The target is a heme-binding protein from an Actinomycetota bacterium.

Target sequence: MTEKQPYIVLKRYPDMELRDYPAGMQIETEVNGDFINAGSVGFRPLVNFISGNNKARQAIAMTAPVIQESVTTSRHKVRFVMPEGMDPSSTPAPADSRVVAIEVPAHLAAARKFGGSWNKEKFEKEGATLLEEVAKAGLVPQGNLYWSRFDPPWKPGFLKHNEVLIRVKKAGSKSGS

Starting minibinder: MSAARREFFRLVRRYLRLARRRGHENFERARNTYNRGAGAYQQAAPNPSDDDLEFASSFLRKAVALLE

Folding the sequences together gives this model.
């Protein structure tokens, strides 16, 4: 139904997956406020962008997931993933100064699936579990945890598909500066 | 239940009824528009404000209009 961000599963662990994400375009906005409200506040400029609030006045199909990352306890990034096949030349420029288009390079990420409604304490607990599993697997975390929400609004909370993720590198890999 | 919440779910029901006819020329545009409103509600759930509900409803009204 709704297009999902593509990836290849490299390895399945009991409590997480190691995934290979191809390069792709995303749009991003940063929101000041608390973790729970950041998603709804940040969603608005992004949904307006894909509805035609961009310099090409182009309607773009909505994809899954919606991504949220906490930069600090009061600063959060919210992102949409652009449909597969879009690149910098085919992604229209934002009209709203709150929105930036970014190219996300190919990367590895560890991902842990979990259910439930949007709840800060649960998401923090699931993030801690993911970091433990990443360490046990000998993977090196890169940057911050981020969260993905996949579900349409008609699905009950207990059936919802959420993920917590972190970019990783294999131990001994050189990282770009 | 607030008036904004009742209106949002009224629009959801209206959209779903109209969308049963998948052959409408605007079906895909309406579905994309509905999904934007549904996403807005989802991001604010479980306790959306009246302003959140009105924002989501604006998309549902457009989706319904495309199918009427």
């Amino acid at each position: 139904m709704t297009e999902k961000q593509p990836y290849i599963v490299l390895k399945r662990y009991p409590d997480m997956e190691l995934r290979d994400y191809p390069a792709g375009m995303q749009i991003e906005t940063e929101v000041n406020g608390d973790f729970i409200n950041a998603g709804s506040v940040g969603f608005r400029p992004l949904v307006n962008f894909i509805s035609g609030n961009n310099k090409a006045r182009q309607a773009i199909a909505m994809t899954a997931p919606v991504i949220q990352e906490s930069v600090t306890t009061s600063r959060h990034k919210v992102r949409f993933v652009m449909p597969e096949g879009m690149d910098p030349s085919s992604t229209p420029a934002p009209a709203d100064s709150r929105v930036v288009a970014i190219e996300v390079p190919a990367h590895l990420a560890a991902a842990r699936k979990f259910g439930g409604s949007w709840n800060k304490e649960k998401f923090e607990k699931e993030g801690a579990t993911l970091l433990e599993e990443v360490a046990k697997a000998g993977l090196v975390p890169q940057g911050n945890l981020y969260w993905s929400r996949f579900d349409p609004p008609w699905k009950p909370g207990f059936l919802k598909h959420n993920e917590v993720l972190i970019r990783v590198k294999k131990a001994g890999s050189k990282s770009g500066s | 239940m607030s008036a904004a919440r009742r209106e949002f779910f009224r629009l959801v029901r209206r959209y779903l009824r109209l969308a049963r006819r998948r052959g409408h020329e605007n079906f895909e545009r309406a579905r994309n528009t509905y999904n934007r409103g549904a996403g807005a509600y989802q991001q604010a759930a479980p306790n959306p404000s009246d302003d959140d509900l009105e924002f989501a409803s604006s998309f549902l009204r457009k989706a319904v209009a495309l199918l009427e």

Every structure and every shift in binding described here comes from computation, not from measurement.

## Variant 1: a loop alanine

What does p.Ala45Gln, a longer and polar side chain in a binder loop, do for the starting design? Predicted affinity is about the same, so the start remains the incumbent, the best design so far. The start has no reliable placement on the target, and in the variant Gln45 only grazes the target's Trp118 and Arg149.

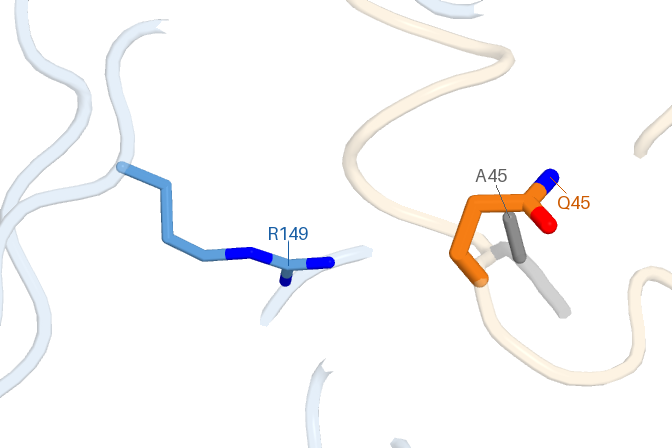
The p.Ala45Gln change near the target's Arg149, with the old side chain gray, the new one orange and target residues blue. In every panel, a dashed line is a polar contact in that particular model; the text follows the consensus of the predictions, so the two can differ.

## Variant 2: smaller side chains

Does it help to trim the binder's second and third helices with p.Gln43Ala/p.Phe55Leu? The variant scores below the incumbent. Neither design docks convincingly, so contacts offer no explanation, and the loss cannot be assigned to either change.

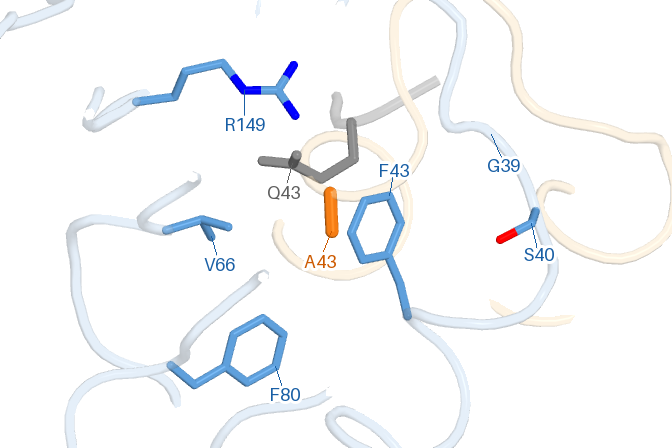
The p.Gln43Ala change, with the target's Gly39, Ser40, Phe43, Val66, Phe80 and Arg149.

## Variant 3: shifting charge

How about p.Gln43Arg/p.Asp51Ser, which adds a positive charge to the second helix and removes a negative one from the third? Predicted affinity is lower. The binding mode is still uncertain, leaving no dependable contacts to interpret.

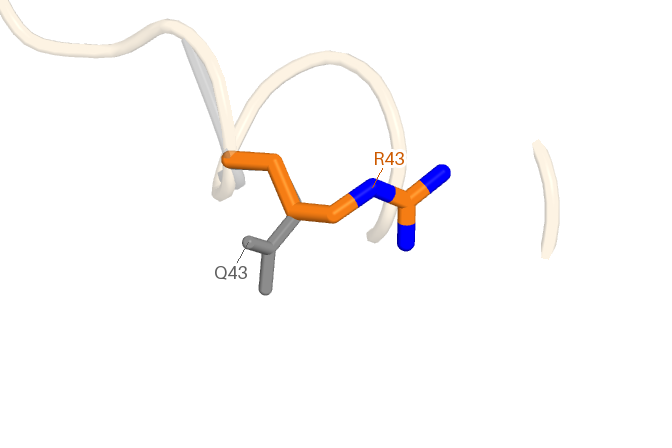
The p.Gln43Arg change, with the old binder overlaid on the new pose and no target residue near enough to show.

## Variant 4: a branched side chain

Can p.Phe55Ile, swapping a ring for a branched aliphatic group, improve the third helix? It scores below the incumbent. Isoleucine branches close to the backbone and suits helices less well than leucine, but without a trustworthy pose the cause is unknown.

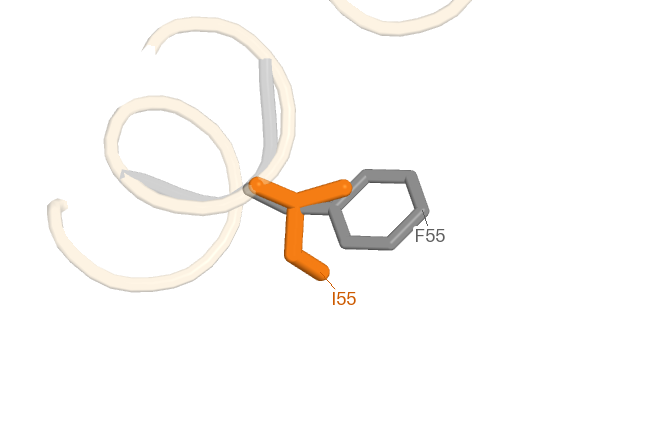
The p.Phe55Ile change, with the old binder superposed on the new pose and no target residue within range.

## Variant 5: arginine to tyrosine

What happens when p.Arg36Tyr puts an aromatic ring on the second helix? Predicted affinity is far higher, and this variant becomes the incumbent.

The previously unplaced binder now has a defined pose. Its Tyr36 rests against the target's Val47, Ile50, Ser51 and Met62, and hydrogen-bonds to the backbone of Ile50 and Ile60. Tyrosine probably suits this site because its ring covers nonpolar surface while its hydroxyl satisfies backbone groups. A flexible, charged arginine would be harder to bury there.

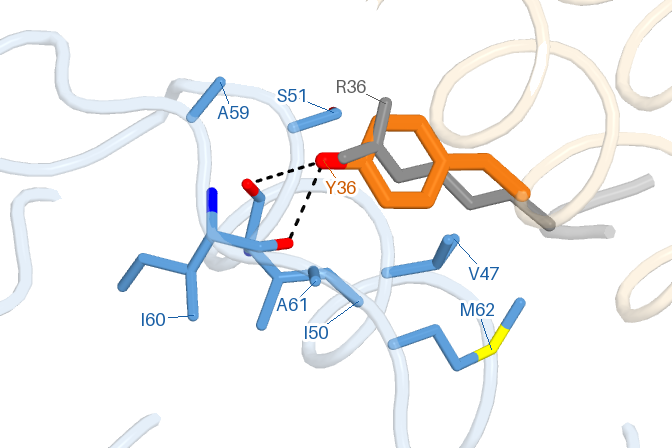
The p.Arg36Tyr change among the target's Val47, Ile50, Ser51, Ala59, Ile60, Ala61 and Met62.

## Variant 6: phenylalanine to valine

Is a smaller hydrophobic residue enough in the third helix, as in p.Phe59Val? The variant scores far below the incumbent. The binder's Phe59 lies against the target's Val47 and Ser51, which Tyr36 also touches, and with valine the pose becomes unreliable again. The two rings seem to form a joint anchor that valine is too short to complete.

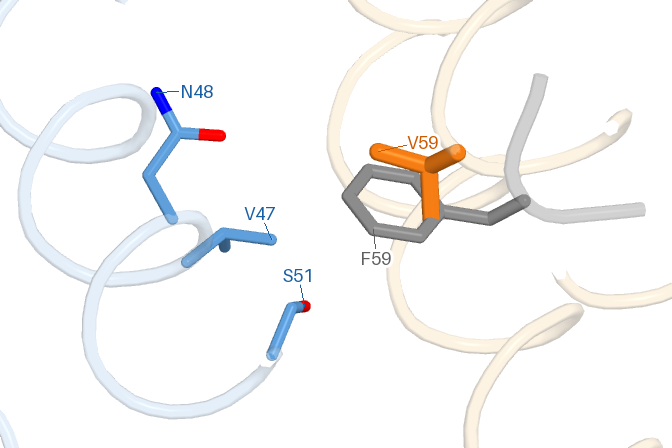
The p.Phe59Val change beside the target's Val47, Asn48 and Ser51.

## Variant 7: leucine at 55

How does p.Phe55Leu fare alone, now that the binder carries Tyr36? Predicted affinity is higher, and the change is carried forward.

The binder's Phe55 contacts the target's Arg44, Val47 and Asn48, while Leu55 keeps only Arg44 and Val47. Salt bridges from the binder's Asp51 and Asp52 to Arg44 also disappear, so the contacts do not explain the gain. Leucine may simply fit this pose more comfortably. The same change was part of a losing pair in variant 2, a reminder that context matters.

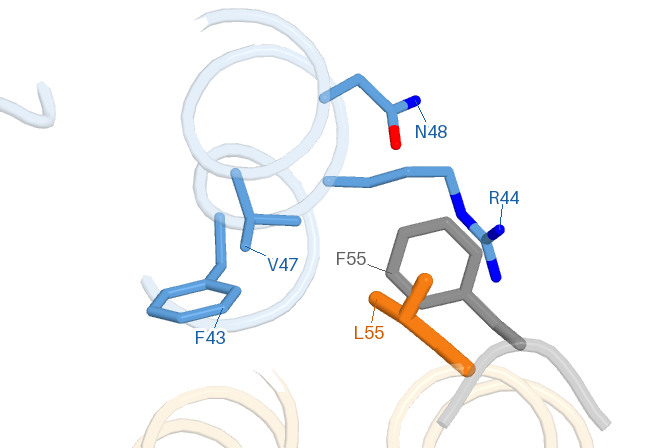
The p.Phe55Leu change, with the target's Phe43, Arg44, Val47 and Asn48.

## Variant 8: a charge reversal

Does reversing a charge on the second helix with p.Glu28Arg matter? The variant scores level with the incumbent and is set aside. Neither side chain makes lasting contact with the target, which fits the lack of effect.

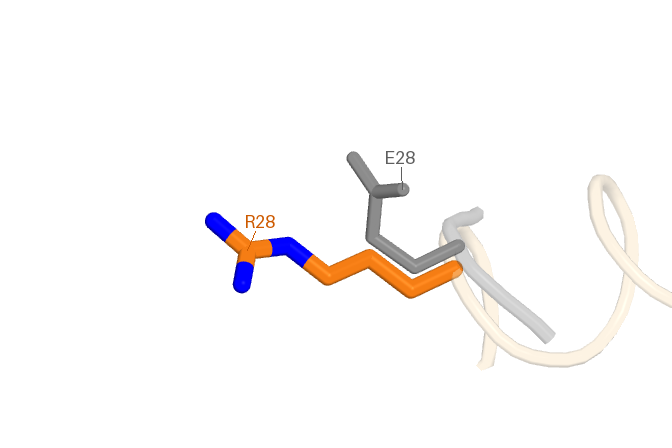
The p.Glu28Arg change, with no target residue close enough to draw.

## Variant 9: leucine at 42

Would the second helix benefit from the greasier side chain of p.Gln42Leu? Predicted affinity is far lower. The binder's Gln42 leans on the target's Asp151 and hydrogen-bonds to its backbone. Leu42 touches Asp151 and Pro152 but loses that bond, and the binder's Ala38 slips off the target's Pro153. The likely cost is placing a nonpolar group against polar atoms that need a partner.

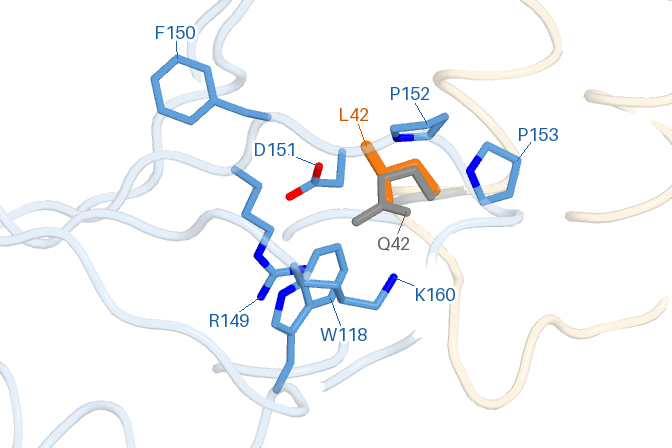
The p.Gln42Leu change, with the target's Trp118, Arg149 to Pro153, and Lys160.

## Variant 10: threonine at 42

And if the replacement is short and polar, as in p.Gln42Thr? Predicted affinity is essentially unchanged, so Gln42 stays. Thr42 gives up the contacts with the target's Asp151 but hydrogen-bonds through its own backbone to the target's Arg149. The particular bond to Asp151 thus looks dispensable, provided another polar contact takes its place.

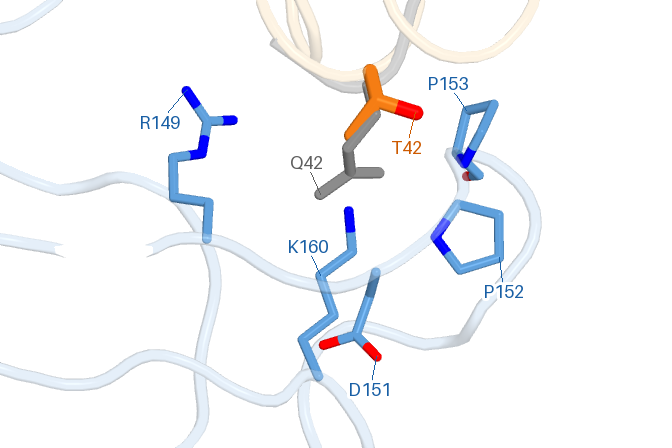
The p.Gln42Thr change, with the target's Arg149, Asp151, Pro152, Pro153 and Lys160.

## Variant 11: alanine to histidine

Is there room for p.Ala44His near the end of the second helix? This variant scores far below the incumbent. The binder's Ala44 merely brushes the target's Ser40, whereas His44 presses against it and forms a hydrogen bond. The binder's Ala38 also gains contact with the target's Trp154. These additions do not account for the drop, though the bulky ring may crowd a tight spot.

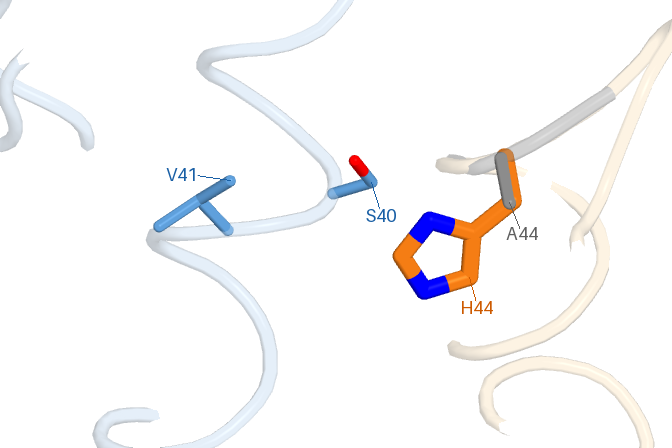
The p.Ala44His change next to the target's Ser40 and Val41.

## Variant 12: the first helix

What follows from p.Phe8Leu in the binder's first helix? There is little difference in predicted affinity, and the incumbent stands. Neither residue steadily touches the target. Elsewhere, the binder's Asn35 gains contact with the target's Met62 while Ala38 leaves the target's Pro153, so losing that small contact need not be costly.

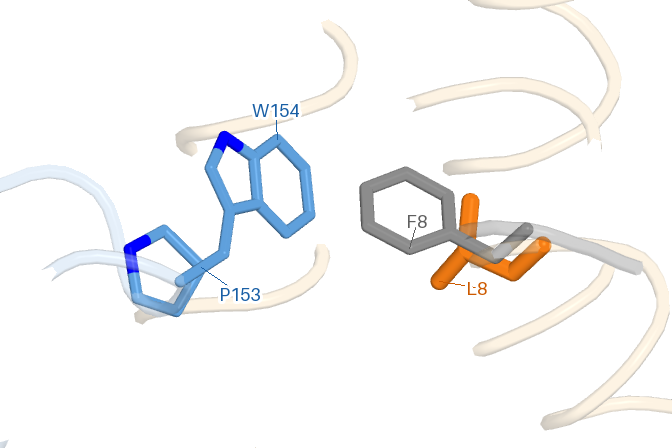
The p.Phe8Leu change, with the target's Pro153 and Trp154.

## Variant 13: a proline and an aspartate

What comes of p.Pro46Val/p.Asp52Ala, which replaces a loop proline and removes a charge from the third helix? Predicted affinity is far lower.

Unlike Pro46 in the incumbent, Val46 settles against the target's Ile36 and Trp118. Binder position 52 only skims the target's Ser40 in either form. Meanwhile, the binder's Gln43 loses the target's Val66, and Ala38 loses Pro153. Removing proline's rigidity might unsettle the neighboring helix, but the two changes cannot be separated.

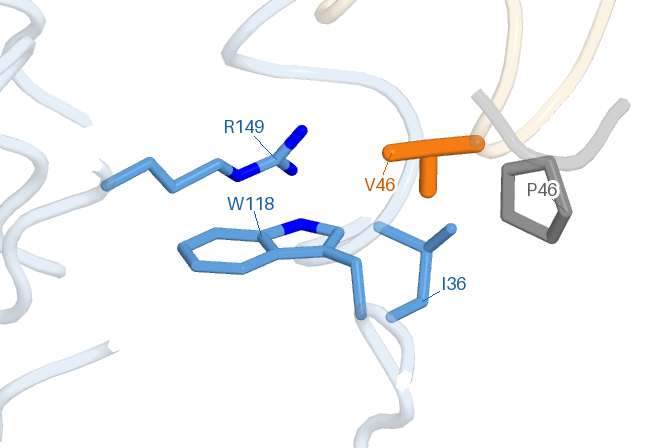
The p.Pro46Val change, with the target's Ile36, Trp118 and Arg149.

## Variant 14: bulk and charge

Can p.Ala40Leu/p.Gln42Asp strengthen the second helix's grip? The pair scores far below the incumbent.

Leu40 keeps alanine's contact with the target's Phe43 and adds Val47. Asp42 trades the contacts with the target's Asp151 for packing against Pro152 and Pro153 and a salt bridge to Lys160. At the target's Arg44, the binder's Asp52 gains a salt bridge while Asp51 loses a backbone hydrogen bond. Leucine may be too large, or aspartate may be repelled by Asp151, but neither is tested alone.

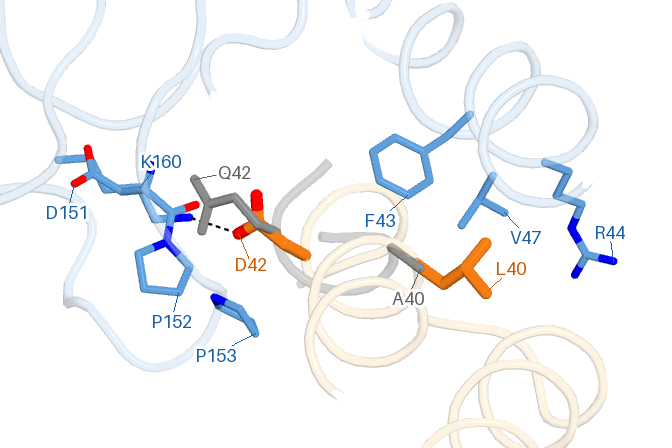
The p.Ala40Leu/p.Gln42Asp changes, with the target's Phe43, Arg44, Val47, Asp151, Pro152, Pro153 and Lys160.

## Variant 15: two changes revisited

What do two earlier changes do together, as p.Glu28Arg/p.Ala45Gln? Predicted affinity is higher, and the pair is kept.

Binder position 28 still has no steady partner. Ala45 lightly touches the target's Arg149 and Lys160, and Gln45 just as lightly touches Trp118 and Arg149. The binder's Gln43 gains a backbone-to-backbone hydrogen bond with the target's Ser40, perhaps reflecting a better-seated helix end. Arg28 alone was neutral on this incumbent, which points to Gln45 or the combination, but Gln45 was tried singly only on the unplaced start.

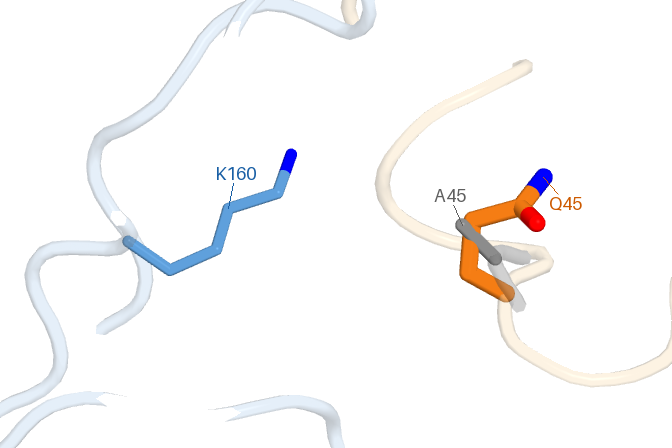
The p.Ala45Gln change near the target's Lys160.

## What the predictions favor

The best design is p.Glu28Arg/p.Arg36Tyr/p.Ala45Gln/p.Phe55Leu, with a confidently modelled interface and far higher predicted affinity than the start.

Final sequence: MSAARREFFRLVRRYLRLARRRGHENFRRARNTYNYGAGAYQQAQPNPSDDDLELASSFLRKAVALLE

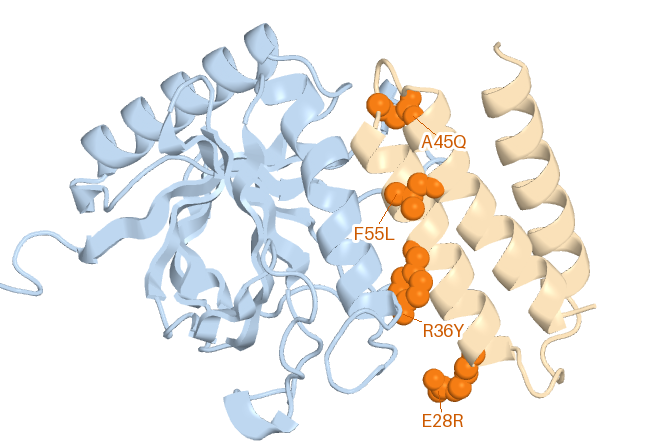
The final complex, with the target pale blue, the binder pale orange and side chains that differ from the start as orange spheres.

Above all, the predictions favor aromatic cover for the target surface around Val47 and Ser51. Binder position 36 is best served by tyrosine, which packs there and hydrogen-bonds to the backbone of the target's Ile50 and Ile60. Position 59 favors phenylalanine's large ring over valine. At position 55, against the target's Arg44, leucine is preferred to phenylalanine once Tyr36 is present.

The other end of the interface favors neutral polar residues. In the final model, the binder's Gln42 touches the target's Asp151 and hydrogen-bonds to Lys160, and threonine served about as well when tried. The binder's Gln43 packs against the target's Phe43 and Val66 and hydrogen-bonds to Ser40 and Arg149. The binder's Ala40 also meets Phe43, its Ala38 and Tyr41 meet Pro153, and its Pro46 meets Trp118.

The predictions argue against shrinking binder position 59 to valine, or placing leucine at 42 or histidine at 44. Ala40, Gln43, Pro46, Asp51 and Asp52 are worth keeping too, though they were altered only in paired changes. Extra contacts or salt bridges are no guarantee of higher predicted affinity on this target, since several of the largest losses came with new ones.